# A nanobody against a DUF2250 protein, substitution by substitution

The target is a DUF2250 domain-containing protein from Nanoarchaeota, and the sequence used here may be one domain of it.

Target sequence: MKDEEIKLLAKLLSTDPDYLKIMEHLKIANVDYIKNINKYTKIDIDKIQKIILELLDLKIVEEVHLKTVKRTTARLKKQFQVRMHHTYYRLTNLGKLVYRYLRDSK

Starting nanobody: EVQLVESGGGLVQPGRSLTLSCAASGFSFYSYLLGWYRQAPGKQRELVAAITRLVSYQADSVKGRFTISRDNAKNSIYLQMNSLRPEDTALYYCARLEISNFYIVSVWGQGTQVTVSS

Predicted starting complex, target first:
């Protein structure tokens, strides 16, 4: 990926500040789902859904398939809990690079 | 199989307007980054405008004069070019940019000539 392409994506996404708000939230949270993004950003759920779909198409965001696994042994107890009714999203490596340009130009 | 066909170029006087069209075939238009590039004689090809499903961008050199738009039902994008100047004289290309982990694969049209002169 050439630097020019990353800058183009940053220019496109700078036209609406809600892209930066959502991407910044995902950077901080590492992974999140749409309703929780709404809670912290205060952006309407419908708009978040549209922006997430766009970011998926641009390869800036990706779906994360997480599964709740309960593992127990006599010497080790490890439990991971994921909300199974939500699709989780995170920034890709490209998304982190584009976020850096967006943040620095603001 | 994948094709982009530009139209709408021509010879116009300074200050006039033109609308370029780009019809796409052989792929689903919905999920792609599309754009207009131009190449003036003796210069490198440069980005003029780009559009996604939700947002658009116009280069600083044409901002306020050119507007990119899309019509998903017609599988087409457009470039509205207002207040044309001799410096806008170029071969204009429609392009599809496909982003991947390895490189961007660009699909180009044949180009349509815009000439702005008195």
């Amino acid at each position: 990926m050439k630097d020019e392409e990353i800058k183009l994506l940053a220019k496109l996404l700078s036209t609406d500040p809600d892209y930066l708000k959502i991407m910044e939230h995902l950077k901080i949270a590492n992974v999140d789902y749409i309703k929780n993004i709404n809670k912290y950003t205060k952006i309407d759920i419908d708009k978040i859904q549209k922006i997430i779909l766009e970011l998926l198409d641009l390869k800036i965001v990706e779906e994360v398939h997480l599964k709740t696994v309960k593992r127990t042994t006599a010497r080790l107890k490890k439990q991971f809990q994921v909300r199974m009714h939500h699709t989780y999203y995170r920034l890709t490596n490209l998304g982190k690079l584009v976020y850096r340009y967006l943040r620095d130009s603001k | 199989e994948v094709q982009l066909v530009e139209s709408g170029g021509g010879l116009v006087q300074p200050g006039r307007s033109l609308t370029l069209s780009c019809a796409a075939s052989g792929f689903s238009f919905y999920s792609y980054l599309l754009g207009w590039y131009r190449q003036a004689p003796g210069k490198q090809r440069e980005l003029v405008a780009a559009i996604t499903r939700l947002v658009s961008y116009q280069a600083d050199s044409v901002k306020g004069r050119f507007t990119i738009s899309r019509d998903n039902a017609k599988n087409s994008i457009y470039l509205q070019m207002n207040s044309l100047r001799p410096e806008d004289t170029a071969l204009y290309y429609c392009a599809r940019l496909e982003i991947s982990n390895f490189y961007i694969v660009s699909v180009w049209g044949q180009g349509t000539q815009v000439t702005v002169s008195s």

The site is mostly helical. Target L8, L9, L12 and L58 offer a hydrophobic surface, accompanied by charged residues such as E5, K11, E54 and D57. Numbering runs sequentially along each chain, with no antibody scheme.

All structures and binding outcomes here come from computation rather than measurement. Each mutant is compared with the baseline, the best design so far, and every substitution is in the nanobody. Substitutions come in pairs, so their separate effects can only be inferred.

## CDR3 at the margin of the site

The first mutant carries F102->D and V105->S in CDR3, where neither original residue keeps a steady hold on the target. It is predicted to bind better and becomes the baseline. D102 only grazes target M1 and S105 stays free, so contacts do not explain the gain. Polar side chains may simply suit positions left in water.

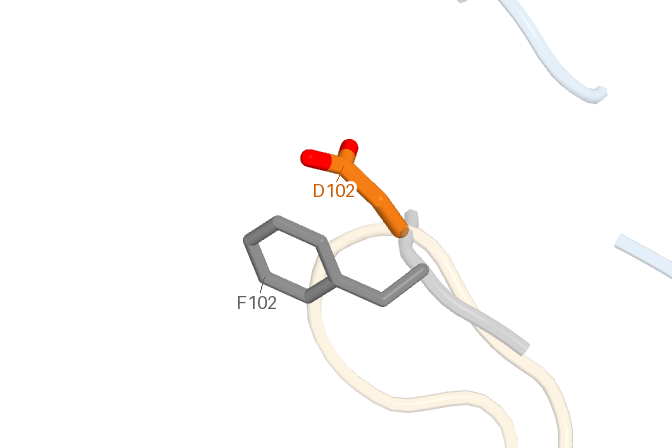
F102->D, with the old binder overlaid on the new pose and no target residue near enough to draw; close-ups show old side chains gray, new ones orange and target residues blue. Only one of the repeated predictions is pictured each time, with dashes for its possible hydrogen bonds; the discussion ignores those that don't recur across predictions.

## CDR2, CDR1 and the surface around target L12

Next come T52->S and V55->L in CDR2. T52 rests against target L12, E54 and L58 and hydrogen-bonds to E54, while V55 touches target L12 and Y19. Predicted binding is improved, and both substitutions are kept. S52 retains only the hydrogen bond, L55 additionally reaches target L13, and the backbone of binder L54 now bonds to target E54. Leucine probably fills the hydrophobic surface more fully, while serine may let the loop settle.

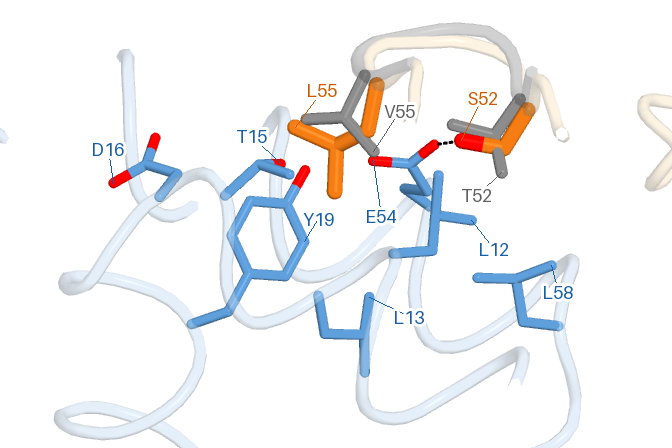
T52->S and V55->L among target L12, L13, Y19, E54 and L58.

S31->H changes a CDR1 residue that brushes target D57, and Y57->Q removes a CDR2 ring lying against target K11 and L12. The pair is predicted to weaken binding. H31 remains marginal, while Q57 keeps the ring's partners, adds target L8 and hydrogen-bonds to the target K11 backbone. Binder L33, however, loses target L8 and L9. The added contacts may not repay the loss of a broad aromatic face.

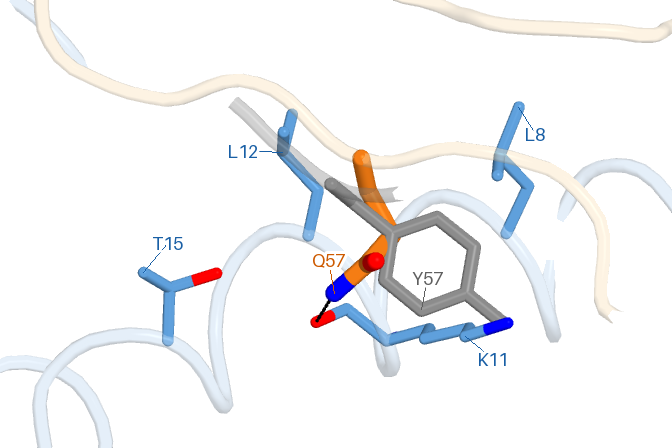
Y57->Q beside target L8, K11, L12 and T15.

L54->G and S56->T alter CDR2 where L54 leans on target K50 and E54, and S56 skims target L12 and T15. This mutant is predicted to bind worse. G54 preserves the backbone hydrogen bond to target E54 but has no side chain to pack, and T56 stays peripheral. Lost packing and a more flexible loop are plausible costs.

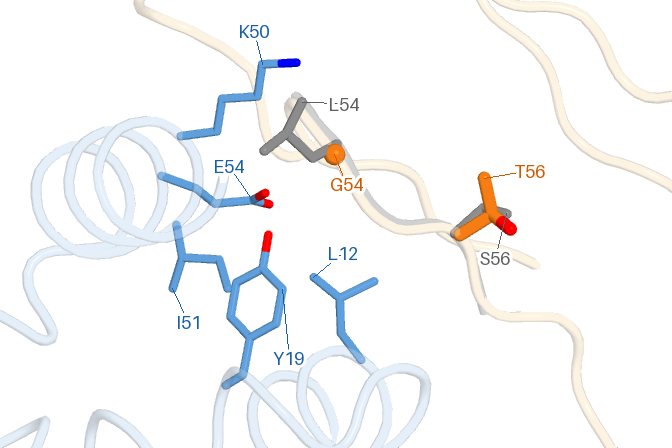
L54->G and S56->T with target L12, Y19, K50, I51 and E54.

L33->W in CDR1 is paired with L97->V in CDR3. Both leucines touch target L8, and L33 also meets target L9. Predicted binding is reduced. W33 spreads across target L8, L9, L12 and L58, while V97 trades target L8 for E5. Tryptophan may be too bulky despite its wider reach, or the shorter residue 97 may cover the hydrophobic surface less well.

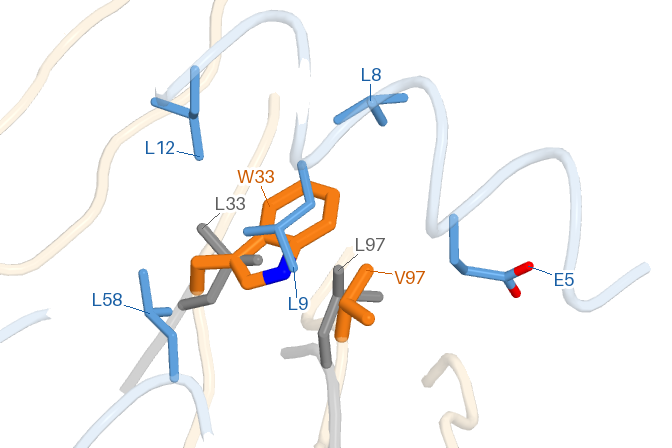
L33->W and L97->V against target E5, L8, L9, L12 and L58.

Back in CDR2, L55->I reshapes the side chain on target L12, L13 and Y19, and Y57->E replaces the ring on target K11 and L12. Together they are predicted to impair binding severely. Both new residues keep those partners, and I55 adds target E54. Elsewhere, binder L33 loses target L8 and L9, and binder R53 loses its backbone hydrogen bond to target E54. Isoleucine's branch near the backbone may shift the loop, and a carboxylate is probably a poor cover for target L12.

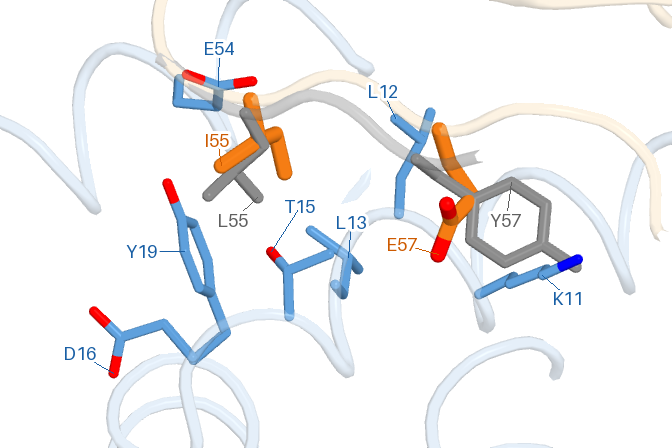
L55->I and Y57->E near target K11, L12, L13, Y19 and E54.

A50->T and L55->Y enlarge two CDR2 residues. A50 lightly touches target L8 and L12, and L55 sits on target L12, L13 and Y19. The mutant is predicted to bind far worse. No reliable arrangement of the complex emerges, so new contacts cannot be assigned. Crowding around target L12 is one possibility.

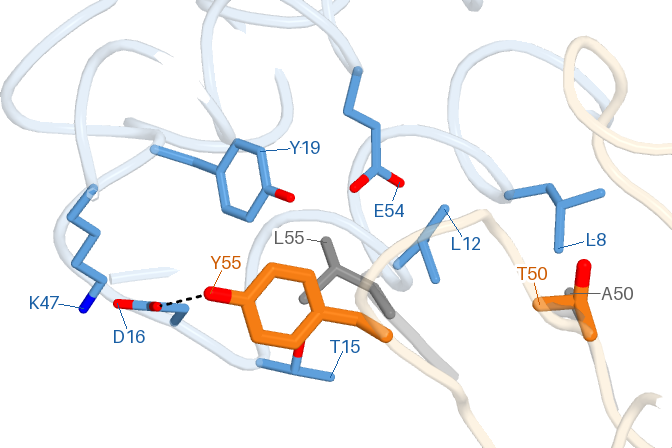
A50->T and L55->Y with target L8, L12, T15, Y19 and E54.

## The acidic patch and the CDR3 contacts

S52->I replaces the serine bonded to target E54, while Y103->E replaces a CDR3 tyrosine resting on target K2. The substitutions are predicted to weaken binding. I52 touches target D57 and L58, but its side chain cannot hydrogen-bond, and binder R53 also loses its backbone bond to target E54. E103 finds no lasting partner. A bulky residue 52 plausibly disturbs the loop's polar grip.

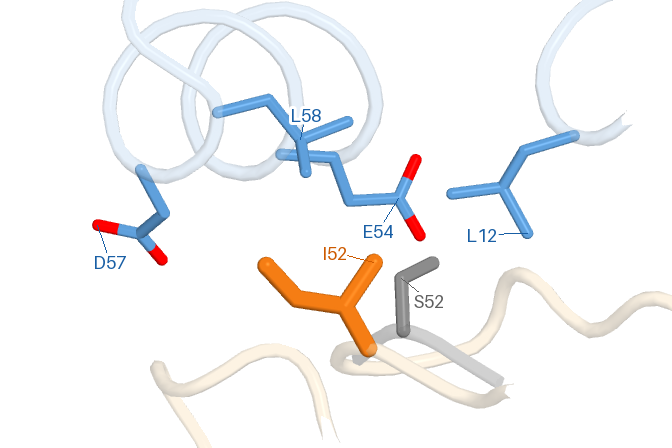
S52->I beside target L12, E54, D57 and L58.

S52->H changes the same serine, now alongside I104->S. I104 lies against target E5 and makes a backbone hydrogen bond to target K2. Predicted binding is reduced. H52 still bonds to target E54 and also presses on target D57 and L58, but binder R53 loses its backbone bond and S104 disengages. This suggests that size matters at position 52 even when a hydrogen bond survives.

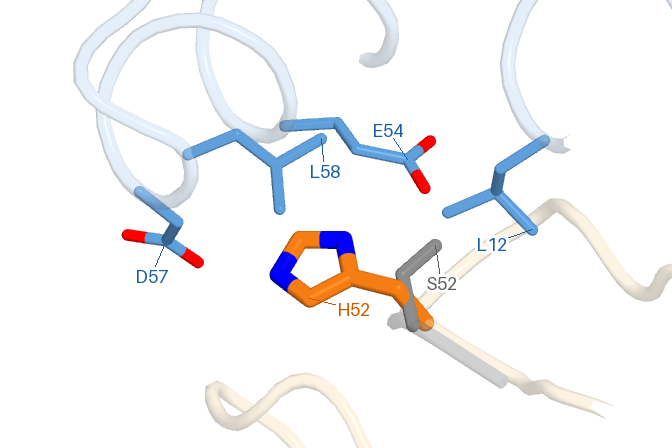
S52->H with target L12, E54, D57 and L58.

The next mutant combines S31->N, at the fringe of target D57, with I99->K in CDR3, where isoleucine contacts target L9, L58 and K59. It is predicted to bind worse. N31 has no stable contact, and K99 keeps only target K59. Placing one positive charge near another may be the cost, which a new hydrogen bond from binder S106 to target E5 apparently fails to offset.

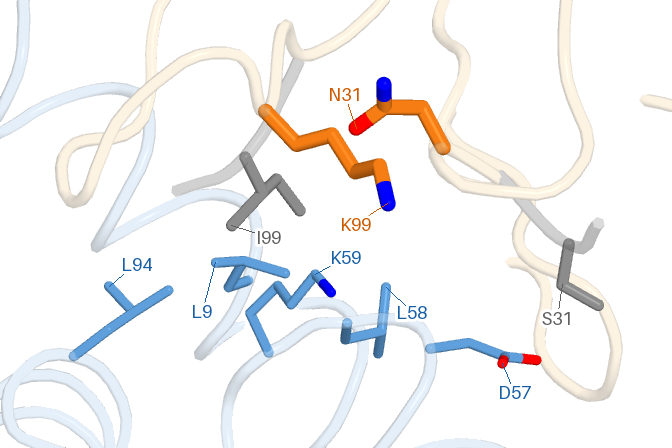
I99->K and S31->N near target L9, D57, L58, K59 and L94.

Y103->P and I104->V change the CDR3 neighbors that together hold target K2 and E5. Predicted binding is essentially unchanged, and the baseline stays. Neither new residue maintains a target contact. These interactions therefore seem to contribute little, which points toward position 52 as the trouble in the S52->I and S52->H mutants.

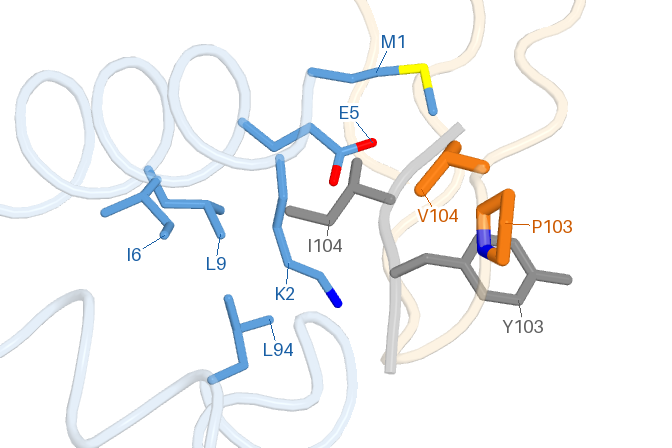
Y103->P and I104->V beside target M1, K2, E5, I6 and L9.

## The target's leucine patch

L33->D puts an acid where leucine meets target L8 and L9, and S106->W enlarges a CDR3 residue that scarcely reaches target E5. The combination is predicted to impair binding. W106 lies against target E5 and L8 and hydrogen-bonds to E5, but D33 makes no steady contact. Aspartate is costly to strip of water and probably suits this leucine surface poorly.

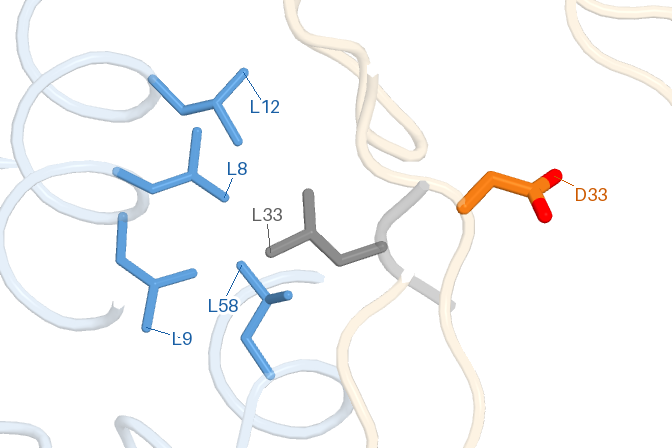
L33->D with target L8, L9, L12 and L58.

Y57->A and L97->V trim two side chains, the first on target K11 and L12 and the second on target L8. The result is predicted to bind worse. A57 touches the same residues with a much smaller side chain, V97 falls out of contact, and binder L33 loses target L8. Thinner hydrophobic coverage is the likely reason.

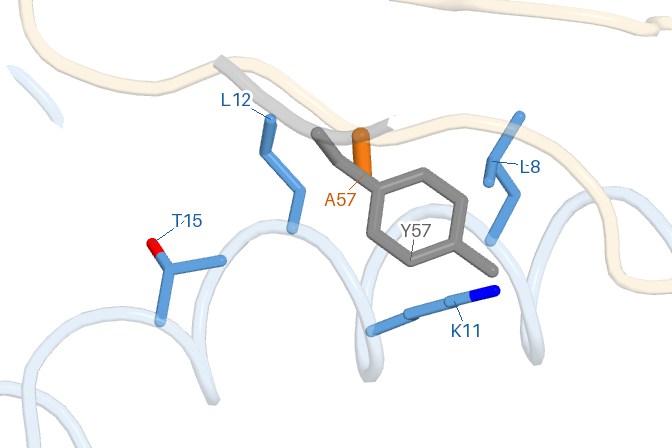
Y57->A near target L8, K11, L12 and T15.

L33->V shortens the residue on target L8 and L9, and I99->V shortens the one on target L9, L58 and K59. This pair is predicted to strengthen binding and joins the baseline. V33 now meets target L12 and L58, while V99 keeps only target K59. In the binder's framework, Y37 settles against target E4 and L8, and R45 forms a salt bridge with target E4. Smaller nonpolar side chains may allow the nanobody to seat more closely.

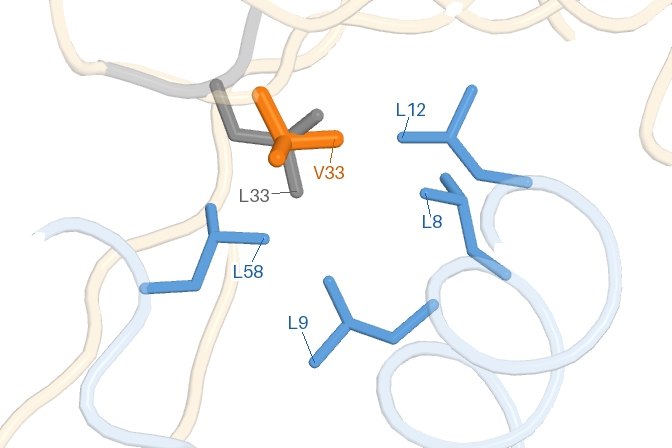
L33->V among target L8, L9, L12 and L58.

## CDR2 beside target E54 and Y19

S52->K and S106->E put charges in place of serines that, in this baseline, hydrogen-bond to target E54 and E5 respectively. Predicted binding is greatly reduced. K52 forms salt bridges with target E54 and D57, but E106 brings its negative charge close to target E5, and binder Y37 loses target E4 and L8. Repulsion, lysine's bulk or both probably outweigh the new charge pairing.

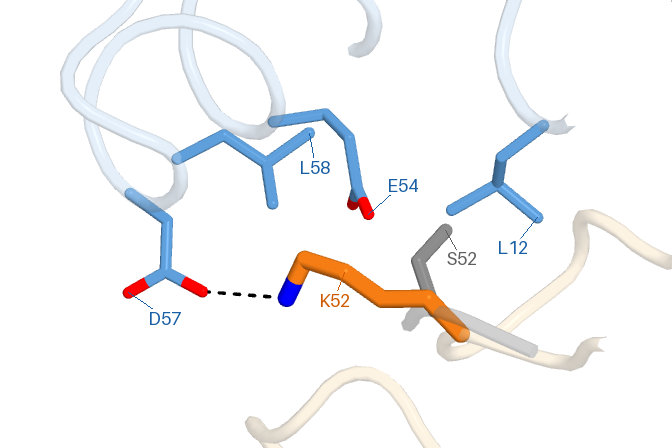
S52->K beside target L12, E54, D57 and L58.

L55->D is combined with L97->V. L55 covers target L12, L13 and Y19, and L97 now spans target E5, L8 and L9. The mutant is predicted to bind far worse. D55 hydrogen-bonds to target Y19 but loses target L13 and sits near the like charge of target E54, while V97 loses target L9. Binder R53 and L54 both give up their backbone bonds to target E54, suggesting that repulsion displaces CDR2.

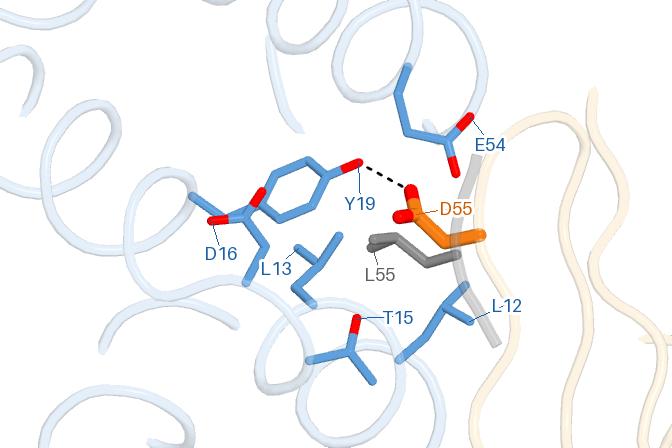
L55->D among target L12, L13, D16, Y19 and E54.

## The whole interface

The best design overall carries L33->V, T52->S, V55->L, I99->V, F102->D and V105->S. It is predicted to bind far better than the starting nanobody, and its interface is modelled with confidence.

Final sequence: EVQLVESGGGLVQPGRSLTLSCAASGFSFYSYVLGWYRQAPGKQRELVAAISRLLSYQADSVKGRFTISRDNAKNSIYLQMNSLRPEDTALYYCARLEVSNDYISSVWGQGTQVTVSS

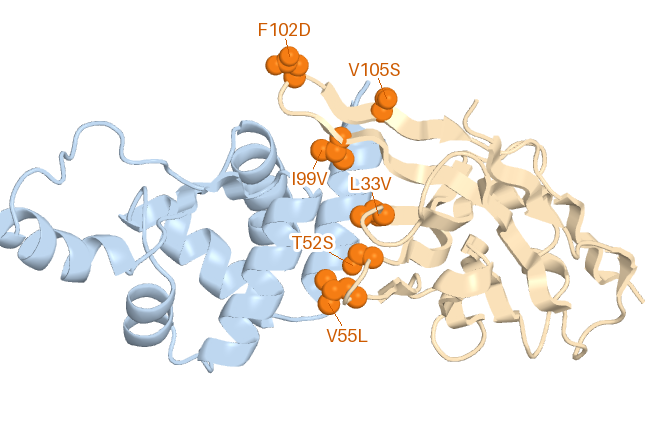
The final complex, with the target pale blue, the binder pale orange and side chains that differ from the start as orange spheres.

The predictions favor well-fitted hydrophobic cover for the target's leucines. On the binder, this means leucine at 55 against target L12, L13 and Y19, tyrosine at 57 over target K11 and L12, and leucine at 97 on target L8 and L9. Valines at 33 and 99 are favored as a pair, while framework Y37 and L47 help cover target L8.

Around that surface, the target's acids call for compact polar partners and well-placed positive charges. Binder S52 and the backbone of R53 and L54 hold target E54, and binder S106 bonds to target E5. Binder R53 and R45 pair with target D57 and E4 respectively. Binder positions 102 to 105 appear more forgiving.

With the caution that no substitution is tested alone, the predictions argue against bulk at binder positions 33 and 52, glycine at 54, an aromatic ring at 55, lysine at 99, and acids at 33, 55, 57 or 106. They favor side chains that preserve the fit of the whole interface over those that merely add contacts of their own.